Student: The target is a cupin from Chloroflexota, possibly one domain of the protein: MPAEAVHTRHQPGTSRPTDDALETLIRAEGVEPHWWSNTGGDRYQLHQHSYHKVLYCAAGSVTFQLPGSGEQILLRPGDRLDLPPGIGHTAFVGRDGVRCVEGWVP

The starting binder is a nanobody: EVQLVESGGGLVQPGGSLRLSCTTSTSLSSFYAVGWYRQAPGKQRELVASIFRSGATNYADSMKGRFTISRDNARNTVFLEMNNLTTEDTAVYYCNAENPPVGLGTLQYWGQGTQVTVSS

Predicted complex (target, then binder):
């Protein structure tokens, strides 16, 4: 059966969860965690991908902009963002950088 | 160098069907996902369908039930069967392959596109 459509969802979380806790949350989605970090001020051009991205911020901050809806979504430690398949987004890393973990749900 | 070659586009009447093919220069298993996007004149490129390494599939809501994505791993080919076409399906259809991210970036490869024209 085809899965139900995924919608963009920003879910605020607890401040500064442990890395192990975040990995557990990603694995509960049935996928493996993938960590990344960026230097403050980094900017990512508009793009999209064919999988549902589940993203948690572990440290620092990053802001996503969704041109289709006009939403701007700030992620701070503990916050979760779901990006549906095919949805365009840009990202701007906060001044002090960011560290995040994500999973790629088919 | 990874190359994606589309074929199967053309002119079709409303209600008709087409089958697009995308042949990759490397094994399909080397990609996390291979799929199709389309771009109509004056519109943004949009996801149509993807097939993941696992065999799972994903379809944009507007294509659900009309389009079927499939693959032949032995021939490094992904197919898009398009049924019940309407003039709103007129677009250039692009094959896309994604590898897992390295950091924030997503490594993607694109074909040159194949034109599908549904005339009424």
């Amino acid at each position: 059966m085809p899965a139900e459509a995924v919608h963009t969802r920003h879910q605020p979380g607890t401040s500064r969860p442990t890395d192990d806790a975040l990995e557990t949350l990603i694995r509960a989605e049935g996928v493996e965690p993938h960590w990344w970090s960026n230097t403050g001020g980094d900017r990512y051009q508009l793009h999209q991908h064919s999988y549902h991205k589940v993203l948690y911020c572990a440290a620092g901050s990053v802001t996503f902009q969704l041109p289709g809806s006009g939403e701007q979504i700030l992620l701070r430690p503990g916050d979760r963002l779901d990006l549906p398949p095919g949805i365009g987004h840009t990202a701007f890393v906060g001044r002090d950088g960011v560290r995040c973990v994500e999973g790629w749900v088919p | 160098e990874v190359q994606l070659v589309e074929s199967g586009g053309g002119l079709v009447q409303p209600g008709g069907s087409l089958r697009l093919s995308c042949t990759t220069s490397t094994s399909l298993s080397s990609f996390y996902a291979v799929g199709w996007y389309r771009q109509a004149p004056g519109k943004q490129r949009e996801l149509v369908a993807s097939i993941f390494r696992s065999g799972a599939t994903n379809y944009a809501d507007s294509m659900k039930g009309r389009f079927t994505i499939s693959r032949d791993n032995a021939r490094n080919t992904v197919f898009l069967e398009m049924n019940n076409l309407t003039t709103e399906d007129t677009a250039v259809y692009y094959c896309n392959a994604e590898n897992p991210p390295v950091g924030l970036g997503t490594l993607q490869y694109w074909g040159q596109g194949t034109q599908v024209t549904v005339s009424s």

Where does it sit?

Tutor: Numbering each chain sequentially, it covers the target's loop from His47 to Tyr51, strand residues including Trp36, Tyr44 and Trp104, and nearby Pro85 and Pro106. Every structure and binding effect here is computed, not measured. Each trial is compared with the reference, the best design so far.

Student: In CDR2, the binder's Asn58 hydrogen-bonds to the backbone of target Ser50 and rests against Pro85. Does Asn58→Asp make a better or a worse binder?

Tutor: A far worse one, by prediction. No reliable bound arrangement emerges. Aspartate may place a poorly tolerated charge beside the target's backbone and proline ring.

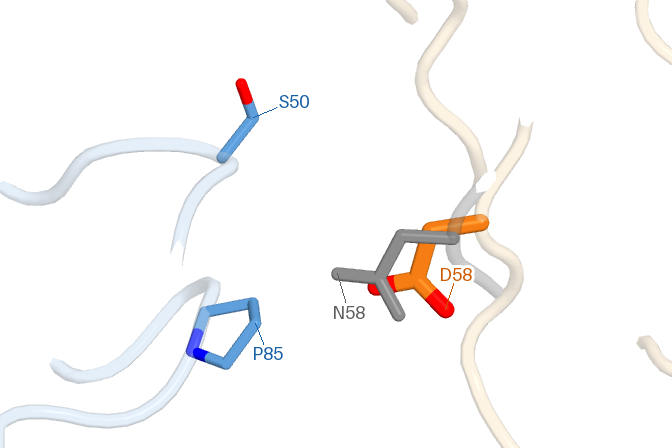
Asn58→Asp near target Ser50 and Pro85, with the old side chain gray, the new one orange and target residues blue. Dashes in these pictures mark polar contacts in a single prediction; some don't hold up in repeat predictions, and the text doesn't count them.

Student: What is the likely effect of replacing that same asparagine through Asn58→Tyr?

Tutor: A gain in binding is predicted, and this becomes the reference. Tyrosine gives up the hydrogen bond but lies against target Pro85, while the binder's Val102 gains contact with target Trp36, and its Leu104 with Phe64 and Ala91. Aromatic rings pair well with proline, which may explain it. The lost hydrogen bond alone therefore seems not to explain aspartate's result.

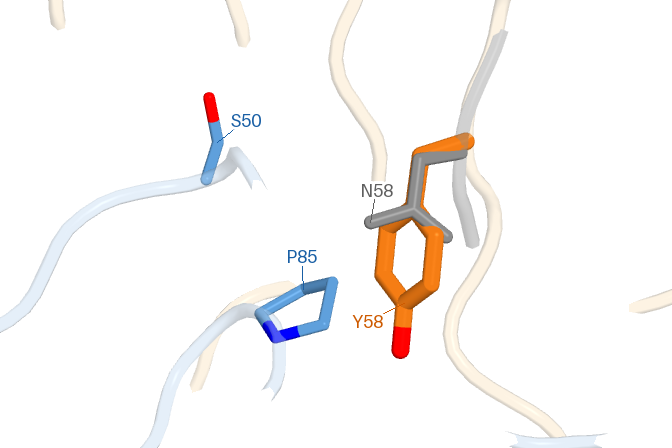
Asn58→Tyr with target Ser50 and Pro85.

Student: The binder's Pro101, in CDR3, only grazes target Glu102 and Trp104. Does Pro101→Glu improve or worsen binding?

Tutor: Neither; it looks neutral in the prediction, so proline stays. Glutamate grazes the same residues, though the binder's Thr106 loses contact with target His47. This side chain probably contributes little.

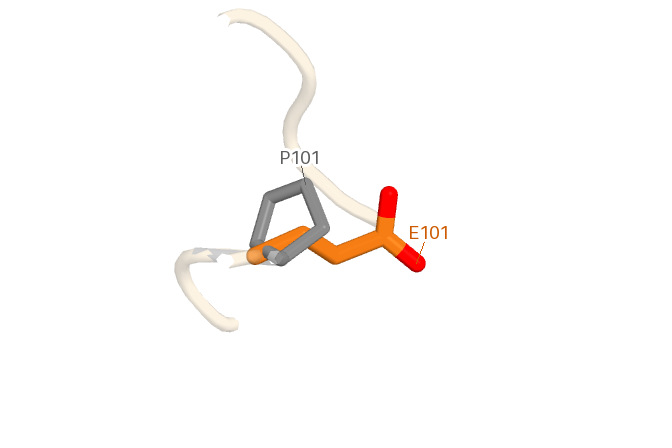
Pro101→Glu, with no target residue close enough to draw.

Student: The binder's Leu104, also in CDR3, nestles among target Trp36, Tyr44, Phe64 and Ala91. Does Leu104→Asp make the association less stable?

Tutor: No, predicted stability is about the same, and leucine stays. Aspartate keeps the aromatic neighbours, forms a salt bridge with target Lys53 and hydrogen-bonds to His47 and His89. However, it sits near the target's negative Glu102, and the binder's Tyr32 loses a hydrogen bond, among other shifts. The polar gains plausibly offset the costs of burying a charge.

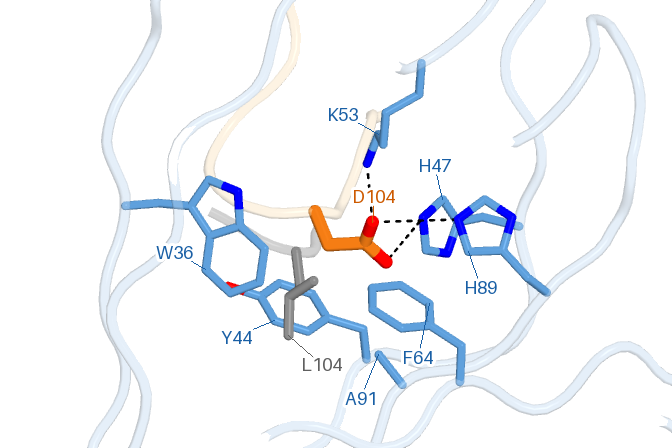
Leu104→Asp among target Trp36, Tyr44, His47, Lys53, Phe64, His89 and Ala91.

Student: In CDR1, the binder's Tyr32 lies against target Tyr51 and Trp104 and hydrogen-bonds to the latter's backbone. Is the binder better or worse with Tyr32→Glu?

Tutor: Worse, as modelled. Glutamate makes no lasting contact with the target. This aromatic patch seems to need the broad ring and hydroxyl that tyrosine offers.

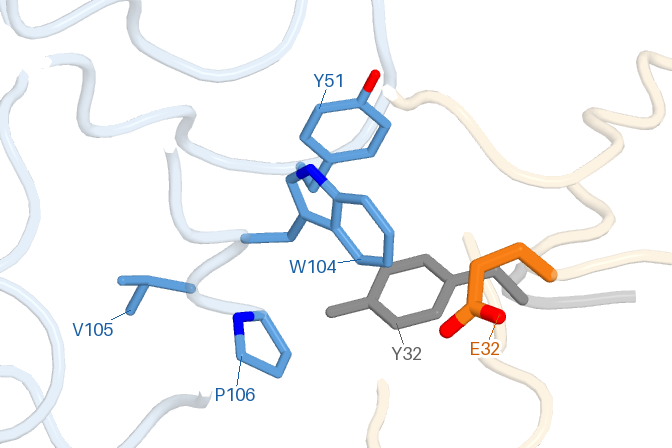
Tyr32→Glu near target Tyr51, Trp104, Val105 and Pro106.

Student: The binder's Val102, in CDR3, touches target Trp36. What should I expect from Val102→Pro?

Tutor: A predicted gain in binding, giving a new reference. Proline meets target His34 and Trp104 as well as Trp36. Its ring probably suits those flat side chains, and it may also steady the loop.

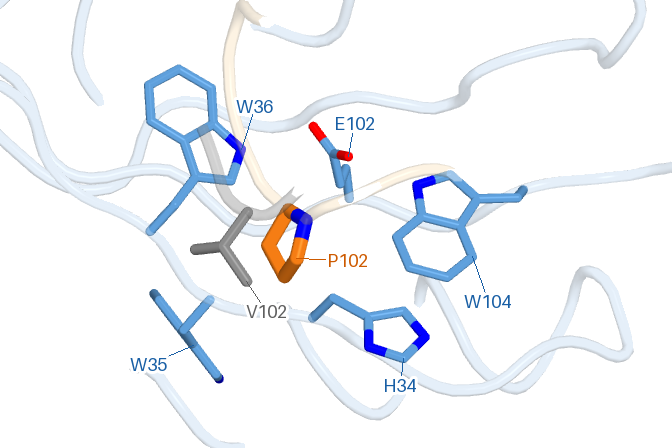
Val102→Pro with target His34, Trp35, Trp36, Glu102 and Trp104.

Student: The binder's Glu98, in CDR3, hydrogen-bonds to the side chain and backbone of target Ser50 and leans on Tyr51. Does Glu98→Asn help or harm binding?

Tutor: It is predicted to harm it greatly, leaving no trustworthy model of the complex. Asparagine is both shorter and uncharged, and this trial cannot tell which difference matters.

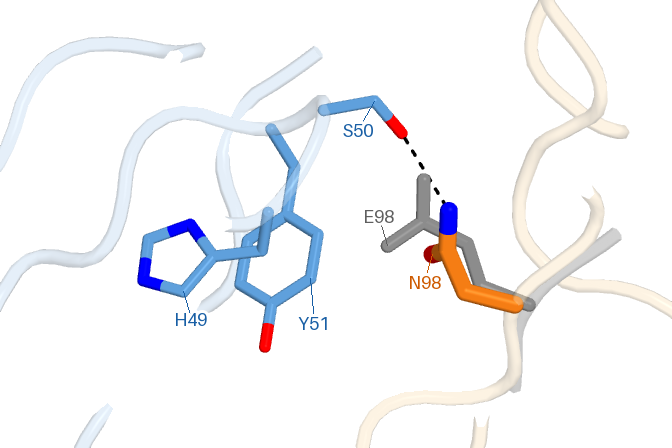
Glu98→Asn beside target His49, Ser50 and Tyr51.

Student: Starting from that glutamate again, does Glu98→Asp destabilize the association?

Tutor: No, the computed association becomes more stable, and Asp98 joins the reference. It only brushes target His49 and Tyr51, but the backbone of the binder's Gly103 gains a hydrogen bond to target Glu102. Since aspartate and asparagine are similar in size, the negative charge appears important. The shorter acid may let CDR3 settle differently, though its own contacts don't explain the gain.

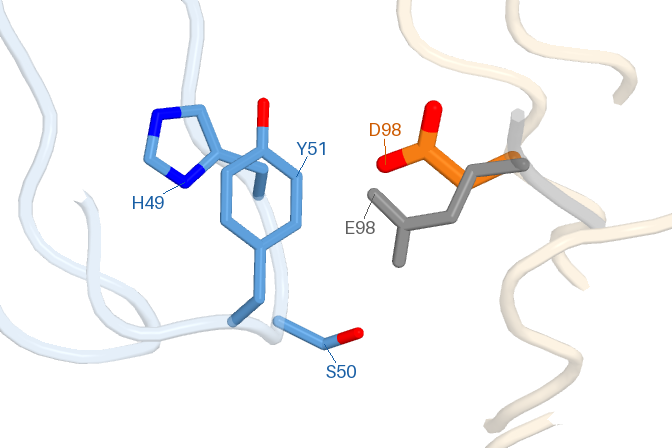
Glu98→Asp beside target His49, Ser50 and Tyr51.

Student: The binder's Val34, in CDR1, has no lasting target contact. Does Val34→Phe give a better or a worse binder?

Tutor: A worse one in the prediction, so it is set aside. Phenylalanine makes no lasting contact either. Around target Ser50, the binder's Tyr37 gains a hydrogen bond, its own Ser50 bonds to the backbone instead of the side chain, and its Leu47 loses contact. The binder's Arg45 also loses a backbone bond to target Gln48. The added bulk may act indirectly by shifting neighbours.

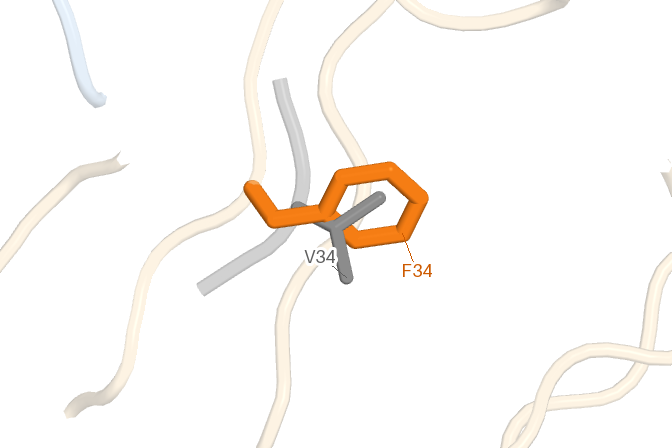
Val34→Phe, with no target residue near enough to show.

Student: The binder's Phe52, in CDR2, touches target Ser50, Tyr51 and Pro106, while its Val34 and Asn99 make no lasting contact. What is the likely effect of Val34→Phe, Phe52→Val and Asn99→Asp together?

Tutor: Binding is predicted to strengthen, and all three enter the reference. Val52 keeps target Tyr51 and Pro106, Phe34 skims target Ser50, and Asp99 makes no steady contact. The binder's Ala33 now meets target Ser50 and Tyr51. A smaller residue at 52 might make room for that, but no single change can take the credit. Phe34 was unfavorable alone, so its partners either outweigh it or alter its effect.

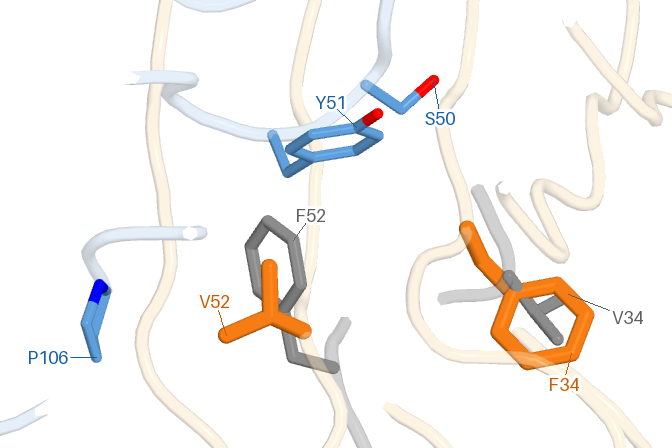
Phe52→Val and Val34→Phe with target Ser50, Tyr51 and Pro106.

Student: The binder's Tyr32 holds target Tyr51 and Trp104, its Tyr58 rests on Pro85, and its Gly103 backbone bonds to Lys53 and Glu102. Do Tyr32→Thr, Tyr58→Leu and Gly103→Asn together improve or worsen binding?

Tutor: They worsen predicted binding sharply, and no dependable placement is found. Losing the aromatic rings or the glycine's flexibility could be responsible, but their effects cannot be separated here.

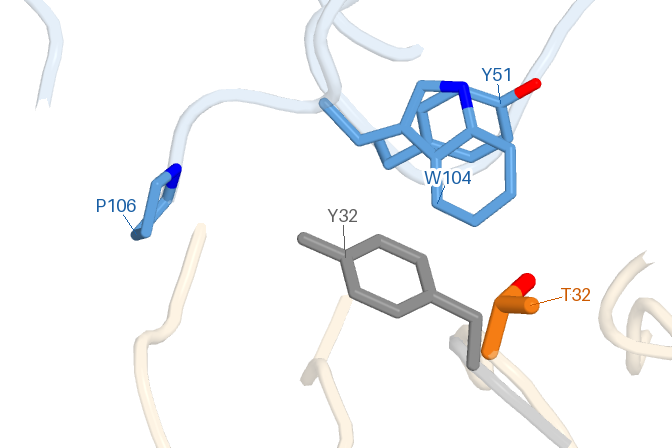
Tyr32→Thr near target Tyr51, Trp104 and Pro106, with the variant laid onto the earlier design's pose.

Student: The binder's Leu107, in CDR3, has no persistent contact with the target. Does Leu107→Tyr make the association less stable?

Tutor: Yes, it is predicted to be less stable. Tyrosine finds no steady target partner either, so the contacts don't explain the loss.

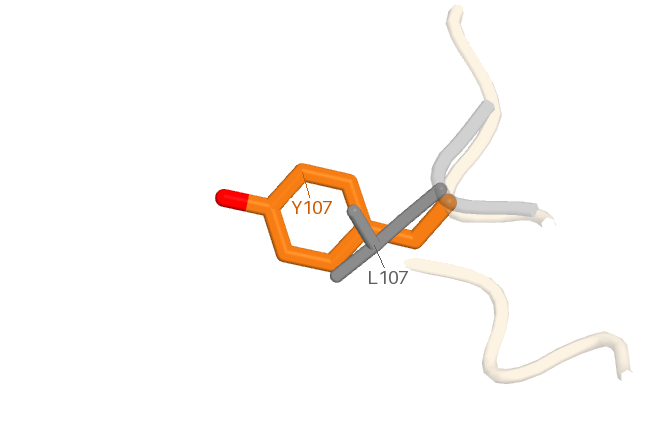
Leu107→Tyr, with no target residue within drawing range.

Student: The binder's Gly35, in CDR1, just brushes target Ser50. Would Gly35→Tyr make it a better or a worse binder?

Tutor: Much worse, by prediction, with no convincing bound structure. The target's loop probably needs the space that glycine leaves, and a large ring would crowd it.

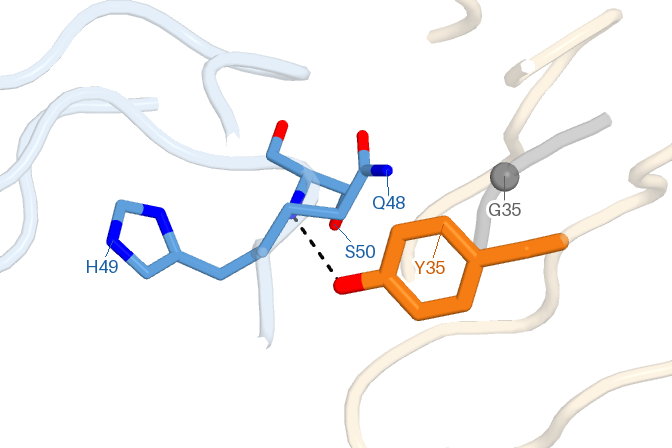
Gly35→Tyr beside target Gln48, His49 and Ser50.

Student: The binder's Pro100, in CDR3, sits against target Tyr51 and Trp104. What is Pro100→Leu likely to do?

Tutor: A large loss in binding is expected. Leucine keeps target Trp104, which the binder's Pro102 also picks up, but both Leu100 and the binder's Val52 lose target Tyr51. Proline's compact ring and constrained backbone seem to matter more than hydrophobicity alone.

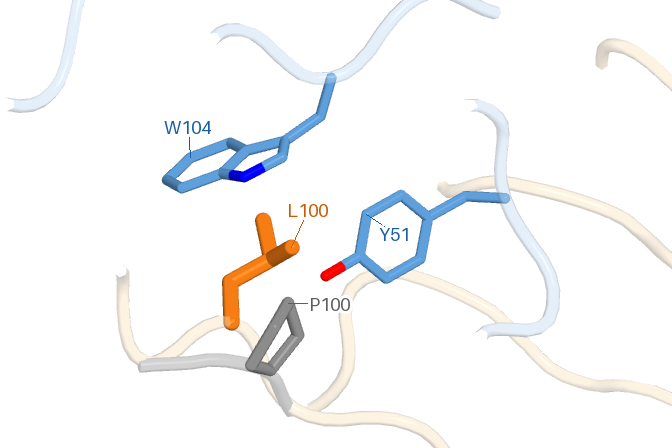
Pro100→Leu with target Tyr51 and Trp104.

Student: The binder's Gly103 bonds through its backbone to target Lys53 and Glu102. Does Gly103→Arg improve or worsen binding?

Tutor: It worsens it greatly in the model. Arginine holds no steady contact, despite a possible acidic partner in target Glu102. The binder's Asp98 gains a hydrogen bond to target His49, but its Ala33 and Val52 lose target Tyr51. The loop may need glycine's small size or unusual backbone angles to fit here.

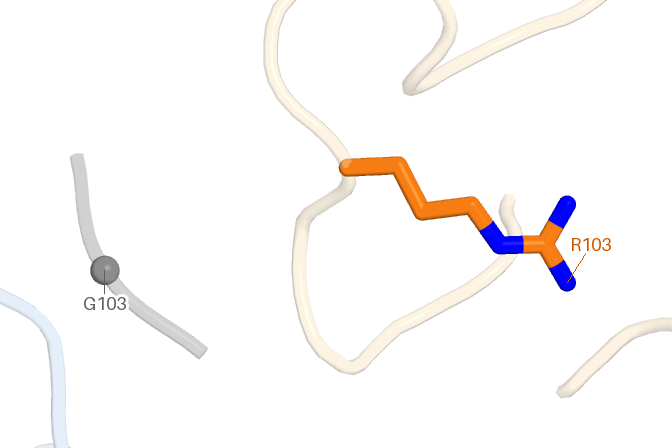
Gly103→Arg, with the old binder laid onto the new pose and no target residue close enough to draw.

Student: The binder's Pro102 touches target His34, Gly103 makes those backbone bonds, and Leu104 fills its aromatic pocket while its backbone bonds to target His47. Do Pro102→His, Gly103→Leu and Leu104→Ile together destabilize the association?

Tutor: Yes, the predicted association is far less stable. None of the new residues keeps a lasting contact, and the binder's Ala33, Val52 and Thr106 lose contacts too. The tip of CDR3 apparently disengages. Replacing glycine is a suspect, given the arginine result, but this trial isolates no change.

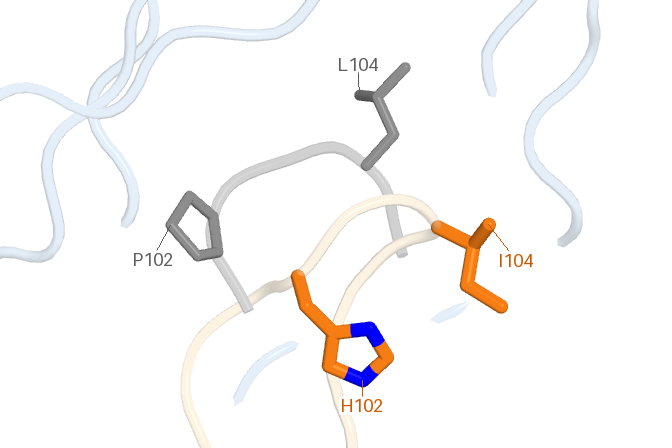
Leu104→Ile and Pro102→His, with the old binder laid onto the new pose and no target residue near enough to show.

Student: Which design is best overall?

Tutor: The one carrying Val34→Phe, Phe52→Val, Asn58→Tyr, Glu98→Asp, Asn99→Asp and Val102→Pro. It is predicted to bind far better than the start, with a confidently modelled interface. Its sequence is: EVQLVESGGGLVQPGGSLRLSCTTSTSLSSFYAFGWYRQAPGKQRELVASIVRSGATYYADSMKGRFTISRDNARNTVFLEMNNLTTEDTAVYYCNADDPPPGLGTLQYWGQGTQVTVSS

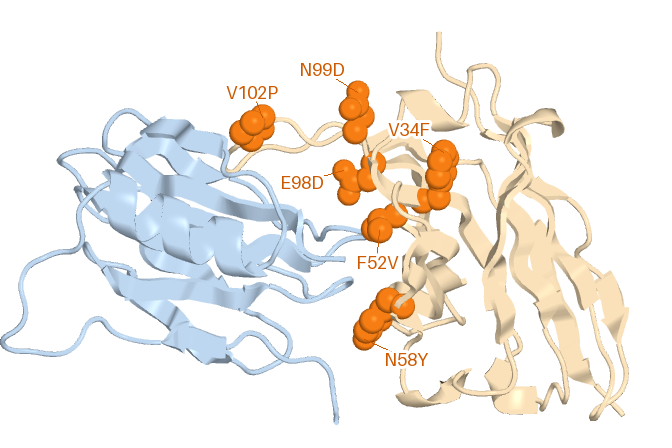
The whole final complex, with the target pale blue, the binder pale orange and side chains that differ from the start as orange spheres.

Student: So what does this target want from a binder?

Tutor: The predictions favor rings against its rings: the binder's Tyr32 and Pro100 on target Tyr51 and Trp104, Tyr58 on target Pro85, and Pro102 by target His34. They favor an acid at binder position 98, preferably aspartate, which in the final model bonds to the backbone of target Ser50. Glycine at 103 lets the binder's backbone meet target Lys53 and Glu102. Leucine at 104 suits the pocket of target Trp36, Tyr44, Phe64 and Ala91, although aspartate does comparably through polar partners. Phe34, Val52 and Asp99 are supported only as a set, and position 101 tolerates glutamate.

On the binder, the predictions argue against acids at 32 and 58, asparagine at 98, leucine at 100, tyrosine at 107, and bulky replacements for the glycines at 35 and 103.